Q: What surface of the target does this nanobody cover?

A: The target is a PqqD family protein from Pleurocapsales. The nanobody covers a largely helical face and the strand beside it, a patch mixing hydrophobic, polar and charged side chains. All structures and outcomes here come from computation rather than measurement.

Q: Here is the target: MSIKITTNQSTTYKISQNHLYSEIADEAVILDLESGVYYGLNSVGVDIWQWLQQPQTKEKLLDLILEEYEVTPEQAEQDLQSILREMQAAKLLEVSEEEILN

And here is the starting binder: QLQLVESGGGLVQPGGSLRLSCEASGFTIRDYDMGWYRQAPGKQRELVAFIYLFGKTTYADSVKGRFTISRDNAKNTVYLQMNSLRPEDTAIYYCAAEGGLSYPYPSYWGKGTPVTVSS

Predicted starting complex, target first:
């Protein structure tokens, strides 16, 4: 019987390992190695992709966005959710649940 | 049906102003980068202005300082305020929507609204 510890679960996001990033004619491109599909990234997408080279919570990503862009917290959260959903649908993300011990 | 419908084009004298509107239906613009391209007769379609997620904007060098793009997510509408218009701004203006993960071409296009700048 394990001791139950009150924990906060946090969801982390990280770029999946099955992709290659490249710059072609000064445009950022990600190649999905399994499907052979590639995606273009605008400058916002490049920032998100670079930050997600390490595991990040949504809260940390939001902090990074608010530091880099002049946007309200409400709009930033909505826009972040949209791009994370799009990246998940394209199978670009690894999503993990991590327990935070206090 | 997914649609982008432009309005506000017309004939204007050099130095004048117009405000273009683009209303989306069938999808929410909140999830897209939104913007404007234009095409003059016999020319390639070119980027005019774009507003991205998190509020970043870009403008073609030829319109910078004269045009302003904005969006109103509640009205599902993006605007292009065009000031100090010149004859070389004459073109058909197209509204466009592009997802954050996409190729260089927009996902949706409007049918366009003509703008003529002439005496």
């Amino acid at each position: 019987m394990s001791i139950k510890i009150t924990t906060n679960q946090s969801t982390t996001y990280k770029i999946s390992q099955n992709h290659l990033y490249s710059e072609i004619a000064d445009e950022a491109v990600i190649l999905d190695l399994e499907s052979g599909v590639y995606y273009g990234l605008n400058s916002v997408g490049v920032d998100i992709w670079q930050w997600l080279q390490q595991p990040q919570t949504k809260e940390k990503l939001l902090d990074l966005i608010l530091e880099e862009y002049e946007v309200t917290p409400e709009q930033a959260e909505q826009d972040l959710q949209s791009i994370l959903r799009e990246m998940q649908a394209a199978k670009l993300l690894e999503v993990s649940e991590e327990e935070i011990l206090n | 049906q997914l649609q982008l419908v432009e309005s506000g084009g017309g004939l204007v004298q050099p130095g004048g102003s117009l405000r273009l509107s683009c209303e989306a239906s069938g999808f929410t613009i909140r999830d897209y980068d939104m913007g404007w391209y234009r095409q003059a007769p016999g020319k390639q379609r070119e980027l005019v202005a774009f507003i991205y997620l998190f509020g970043k904007t870009t403008y073609a060098d030829s319109v910078k300082g004269r045009f302003t793009i904005s969006r109103d997510n509640a009205k599902n509408t993006v605007y292009l305020q065009m000031n100090s218009l010149r004859p070389e701004d004459t073109a058909i203006y197209y509204c466009a929507a592009e997802g954050g993960l996409s190729y260089p071409y927009p996902s949706y296009w409007g049918k366009g609204t003509p703008v003529t700048v002439s005496s």

Numbering is sequential along each chain, not by an antibody scheme. Each mutant is built on the best binder so far, the incumbent, and compared with it. What does Leu53 to His, in the binder's CDR2 loop, do?

A: The mutant is predicted to bind far more weakly. Leu53 rests against the target's Asp79, on a helix. With histidine there, the binder has no reliable placement, so new contacts can't be described. A rigid, polar ring may be a poor substitute for leucine's branched hydrocarbon.

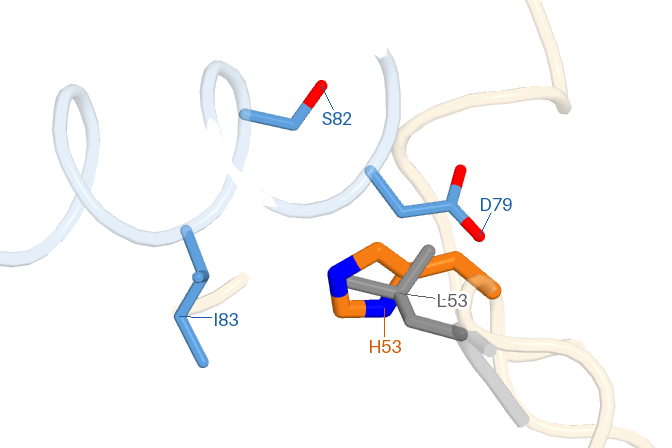
Leu53 to His, overlaid on the earlier pose, with the old side chain gray, the new one orange, and target Asp79, Ser82 and Ile83 blue. Throughout, dashed lines are the polar contacts of just the one model drawn; the text counts only contacts that most of the models share.

Q: What about its neighbor, Phe54 to Val?

A: The calculation strongly disfavors it. Phe54 nestles among target Val44, Ile65, Tyr69, Ala76, Asp79 and Leu80, and its backbone hydrogen-bonds to Asp79. The valine complex is uncertain. Valine is hydrophobic too, but probably too short to fill this mostly nonpolar pocket.

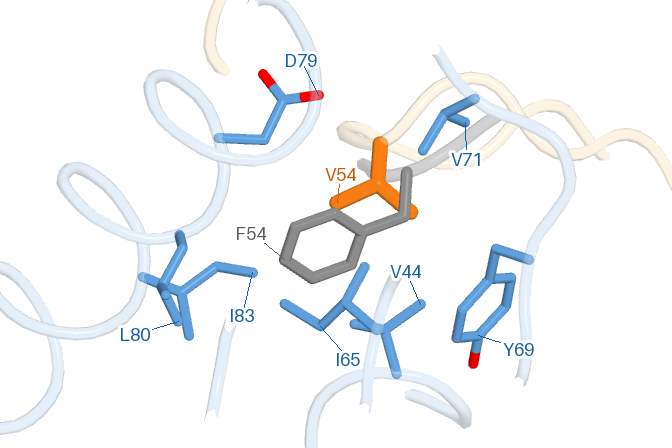
Phe54 to Val, with target Val44, Ile65, Tyr69, Asp79 and Leu80.

Q: And Leu53 to Gly?

A: That is expected to hurt badly. Glycine removes the side chain that meets target Asp79, and no dependable binding arrangement emerges. Lost packing is a plausible cause, perhaps compounded by a floppier loop.

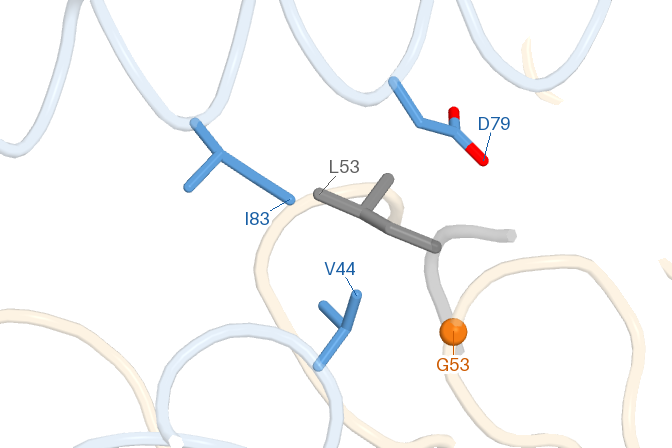
Leu53 to Gly, with target Val44, Asp79 and Ile83.

Q: How does Asp31 to Arg, in CDR1, fare?

A: The predicted effect is strongly negative. Asp31 hydrogen-bonds to Ser82 on a target helix, whereas the mutant can't be positioned with confidence. Arginine is longer and reverses the charge, so it may lose that bond and be repelled by the target's nearby Arg85.

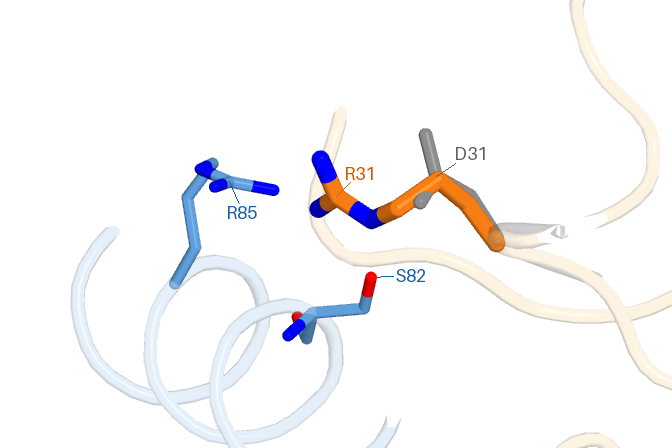
Asp31 to Arg, overlaid on the earlier pose, with target Ser82 and Arg85.

Q: In CDR3, what happens with Leu101 to Asn?

A: Much weaker binding is predicted. Leu101 lies against target Glu86, Met87 and Leu92, with a backbone hydrogen bond to Glu86. Where asparagine would sit is unclear, but its small polar amide seems ill suited to the greasy methionine and leucine.

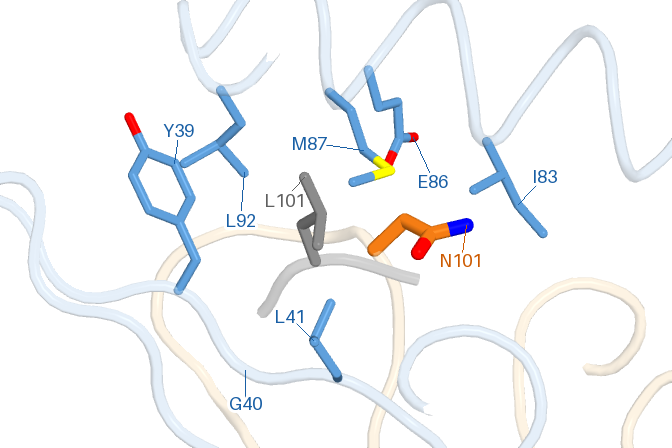
Leu101 to Asn, with target Tyr39, Glu86, Met87 and Leu92.

Q: Back in CDR2, Leu53 to Ser?

A: It is heavily disfavored by the calculation, which leaves the complex unresolved. Serine's hydroxyl could in principle bond to target Asp79, but it apparently doesn't replace the nonpolar bulk that leucine sets against that residue.

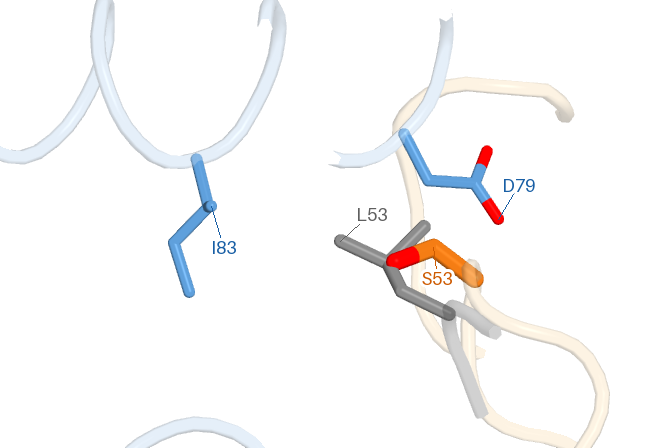
Leu53 to Ser, overlaid on the earlier pose, with target Asp79 and Ile83.

Q: What does Tyr103 to Met do in CDR3?

A: This mutant is predicted to bind much more weakly. Tyr103 leans on the target's Tyr38, while methionine's contacts can't be trusted. A flexible chain may be unable to stand in for a flat aromatic ring.

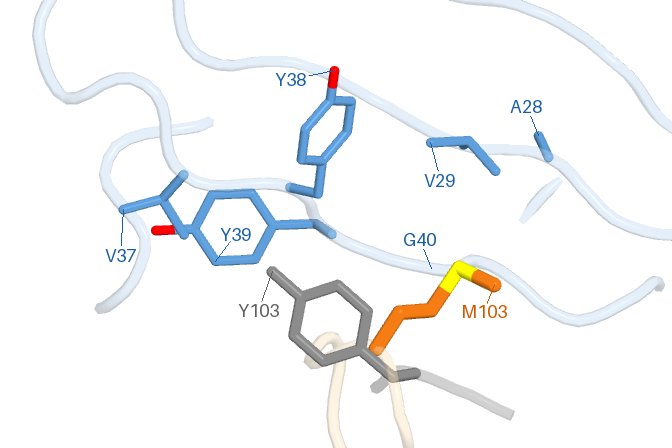
Tyr103 to Met, with target Val37, Tyr38, Tyr39 and Gly40.

Q: And Tyr103 to Arg?

A: The predicted effect is again large and negative. Arginine can stack on rings like target Tyr38, yet no convincing complex forms here. Length alone doesn't seem to reproduce what tyrosine offers.

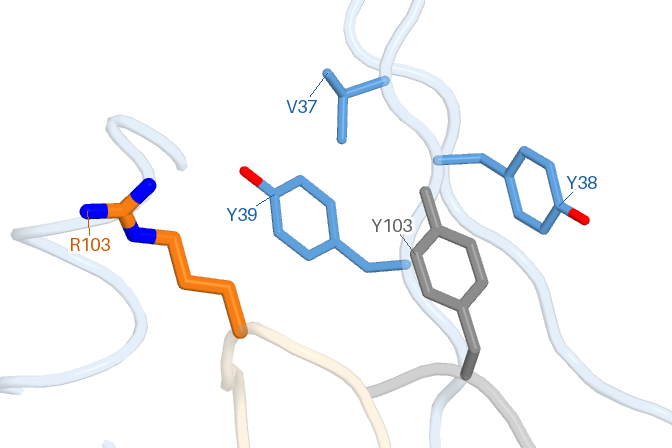
Tyr103 to Arg, overlaid on the earlier pose, with target Val37, Tyr38 and Tyr39.

Q: What about Ser102 to Tyr, next door?

A: It is expected to hurt, though less severely. Ser102 only grazes target Gly40, and the mutant's placement is doubtful. A large ring might crowd the loop, but the contacts don't establish a cause.

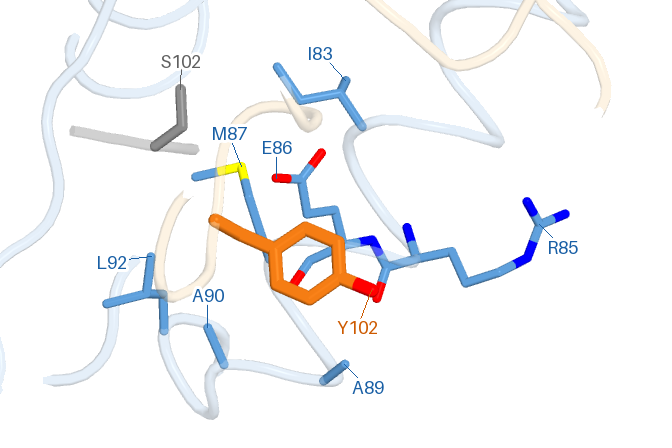
Ser102 to Tyr, overlaid on the earlier pose, with target Glu86, Met87, Ala90 and Leu92.

Q: How does Leu101 to Asp compare?

A: The calculation disfavors it by a wide margin and yields no trustworthy geometry. Like asparagine, aspartate presumably gives up leucine's hydrophobic contact with target Met87 and Leu92. It could also bring a negative charge close to target Glu86.

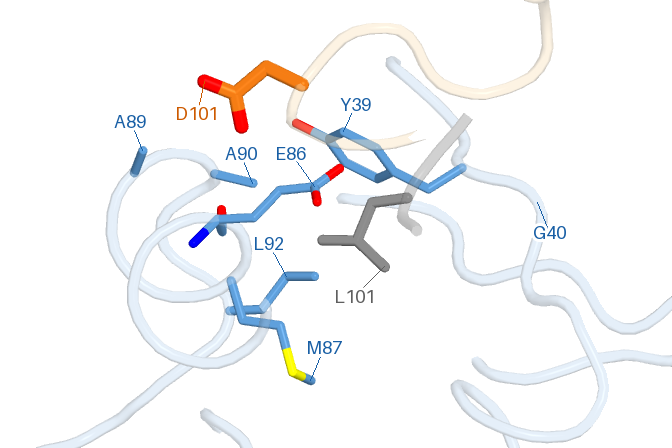
Leu101 to Asp, overlaid on the earlier pose, with target Glu86, Met87 and Leu92.

Q: And Leu53 to Asn?

A: Binding is predicted to be far weaker, with no settled position on the target. Asparagine roughly matches leucine's shape, so together with histidine, glycine and serine it suggests that this spot needs hydrophobic bulk, even beside target Asp79. The starting binder remains the incumbent.

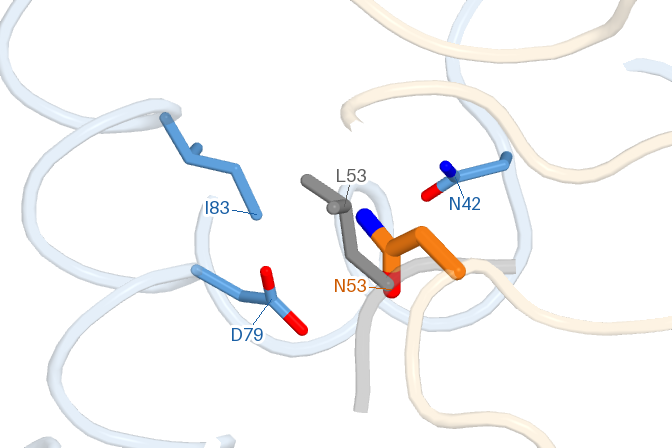
Leu53 to Asn, with target Asn42, Asp79 and Ile83.

Q: What happens with Arg30 to Ser, in CDR1?

A: The mutant is predicted to bind far more tightly and becomes the incumbent. Both residues touch and hydrogen-bond to Gln78 on a target helix, so the local contacts explain little. Elsewhere, the binder's framework residue Asn73 gains a hydrogen bond to Gln78. Binder Tyr103 leaves target Tyr38 to lie against target Glu27, and forms a backbone-to-backbone hydrogen bond with Gly40 in the target's strand. Removing a long, charged side chain may let the whole nanobody seat differently.

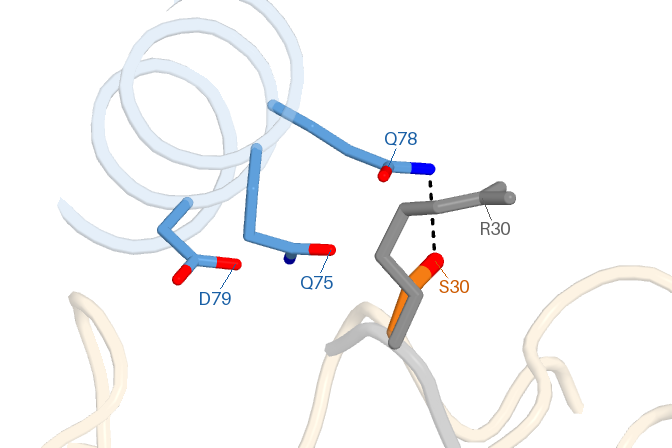
Arg30 to Ser, with target Gln75, Gln78 and Asp79.

Q: With Ser30 in place, what does Gly100 to Phe do in CDR3?

A: The predicted effect is positive, and the mutation is kept. Gly100 offers a backbone hydrogen bond to target Glu86. Phenylalanine trades that for contact with target Leu41, Gly45, Ile83 and Met87. Binder Ser30 loses its packing against target Gln78, and binder Asn73 its hydrogen bond there, but covering the hydrophobic patch apparently outweighs these losses.

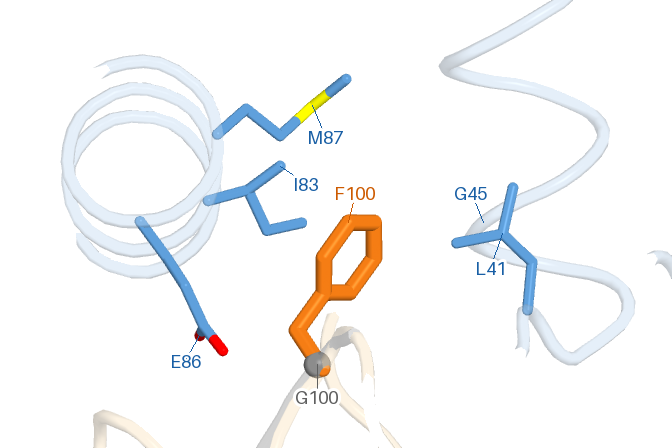
Gly100 to Phe, with target Leu41, Gly45, Ile83, Glu86 and Met87.

Q: What about Gly55 to Ser, in CDR2?

A: Predicted binding is essentially unchanged, so Gly55 stays. Glycine has no consistent contact with the target, while serine reaches Val71 in a target loop. An added contact need not bring a net benefit.

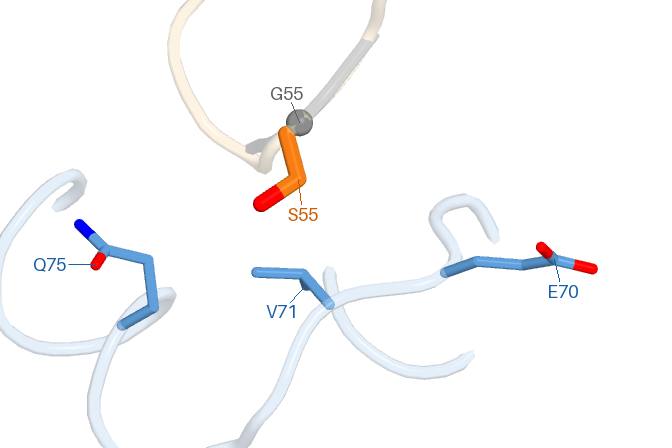
Gly55 to Ser, with target Glu70, Val71 and Gln75.

Q: And Phe100 to Met?

A: The calculation rates them about equal, and the incumbent keeps Phe100. Methionine retains contact with target Ile83 and adds Ser82, while giving up Leu41, Gly45 and Met87. The backbone of binder Ser30 also gains a hydrogen bond to target Ser82. An aromatic ring seems unnecessary here if another hydrophobic side chain takes its place.

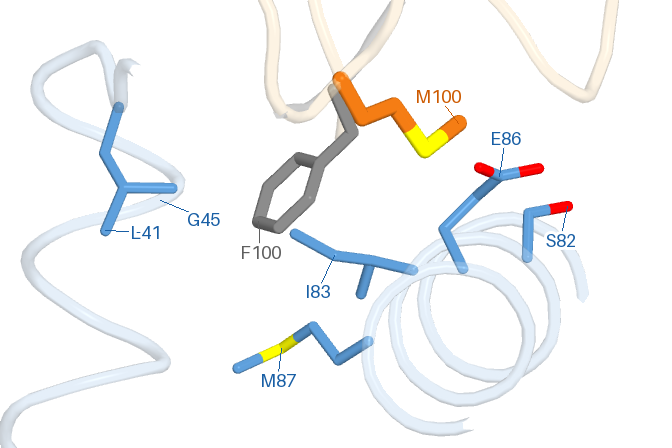
Phe100 to Met, with target Leu41, Gly45, Ser82, Ile83 and Met87.

Q: How does Tyr103 to Arg fare in this incumbent?

A: It is expected to hurt greatly here too. Tyr103 now hydrogen-bonds to target Glu27, fits against Glu27, Leu41 and Asn42, and pairs its backbone with that of Gly40. Arginine merely brushes target Val37 and Tyr38, and binder Leu101 loses its own backbone bond to Gly40. The tyrosine probably helps hold CDR3 along the target's strand. The possibility of a salt bridge to Glu27 goes unrealized in the model.

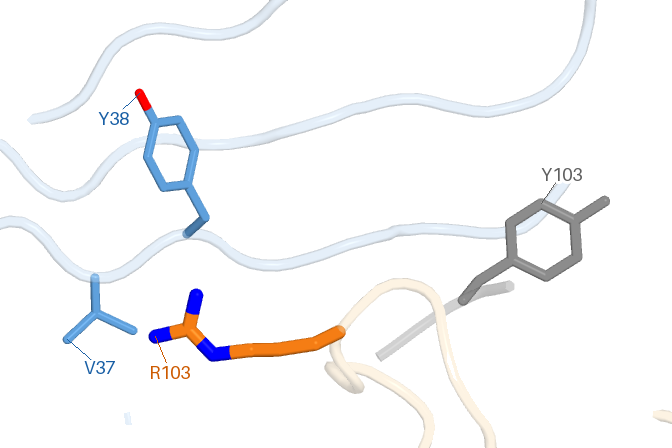
Tyr103 to Arg, with the old binder overlaid on the new pose beside target Val37 and Tyr38.

Q: What does Phe100 to Leu do?

A: It is favored by the calculation, so Leu100 joins Ser30 in the incumbent. Leucine keeps target Ile83 and exchanges Leu41, Gly45 and Met87 for Ser82 and Glu86, while binder Leu101 loses touch with target Leu92. A compact, branched side chain may fit the helix better than a ring or methionine's unbranched chain, though the contacts alone don't show why.

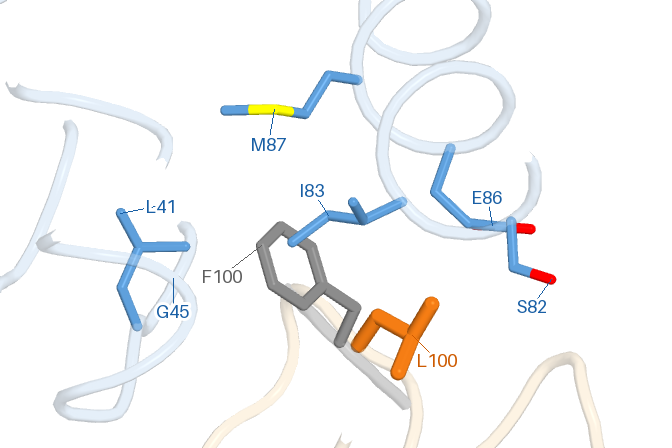
Phe100 to Leu, with target Leu41, Ser82, Ile83, Glu86 and Met87.

Q: And Ser30 to Asn?

A: The predicted effect is neutral, and Ser30 is retained. Asparagine drops serine's contact with target Gln78 but preserves the backbone hydrogen bond to target Ser82. That bond needs no particular side chain, which may explain why these two small, uncharged residues fare alike.

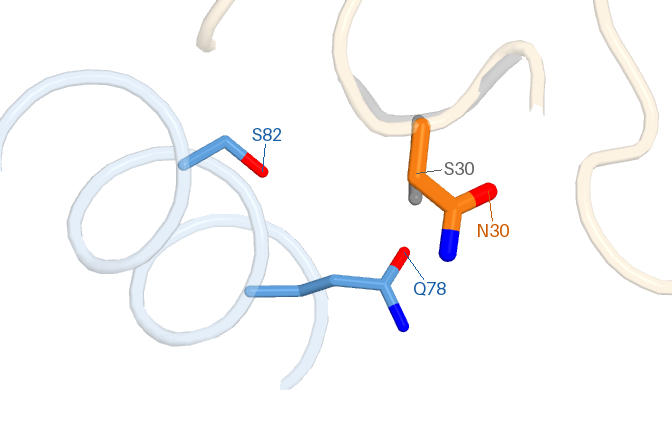
Ser30 to Asn, with target Gln78 and Ser82.

Q: What about Tyr103 to Asn?

A: The mutant is predicted to bind more weakly, so tyrosine stays. Tyr103 lies across target Glu27, Gly40, Leu41 and Asn42, hydrogen-bonding to Glu27 and to the Gly40 backbone. Asparagine makes only glancing contact with target Tyr38 and Tyr39. Like methionine and arginine, it lacks the hydroxyl-bearing ring that appears to suit this site.

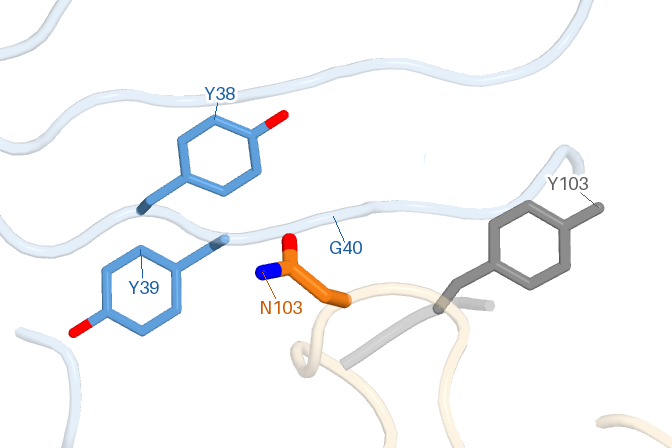
Tyr103 to Asn, with the old binder overlaid on the new pose beside target Tyr38, Tyr39 and Gly40.

Q: Which design ranks best overall?

A: The one carrying Arg30 to Ser and Gly100 to Leu. It is predicted to bind far more tightly than the starting binder, and its interface is modelled with confidence. Its sequence is: QLQLVESGGGLVQPGGSLRLSCEASGFTISDYDMGWYRQAPGKQRELVAFIYLFGKTTYADSVKGRFTISRDNAKNTVYLQMNSLRPEDTAIYYCAAEGLLSYPYPSYWGKGTPVTVSS

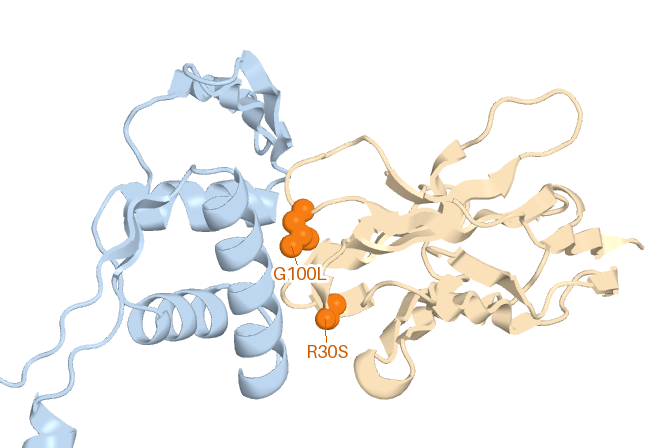
The whole final complex, with the target pale blue, the binder pale orange, and the side chains that differ from the start as orange spheres.

Q: So what does this target want from a binder?

A: The predictions favor hydrophobic side chains from CDR2 and CDR3 against its helices. Binder position 54 favors phenylalanine's large ring, in the pocket lined by target Val44, Ile48, Ile65, Tyr69 and Leu80. Leucine suits position 53, against target Asp79 and Ile83, and position 101, against target Tyr39, Glu86 and Met87. Position 100 favors a hydrophobic side chain over target Ile83, with leucine the best of those tried.

Around that core, they favor tyrosine at binder position 103, reaching target Glu27 while its backbone and that of binder Leu101 pair with target Gly40. Aspartate suits position 31, where it hydrogen-bonds to target Ser82 and forms a salt bridge with target Arg85, and a small, uncharged residue suits position 30. Binder Asp33, Tyr52, Lys56 and Asn73 also meet the target, but no mutant tests them.

In the binder, the predictions argue against arginine at 30, 31 or 103, polar replacements for Leu53 or Leu101, glycine at 53 or 100, a bulky tyrosine at 102, and giving up the aromatic ring at 54 or 103.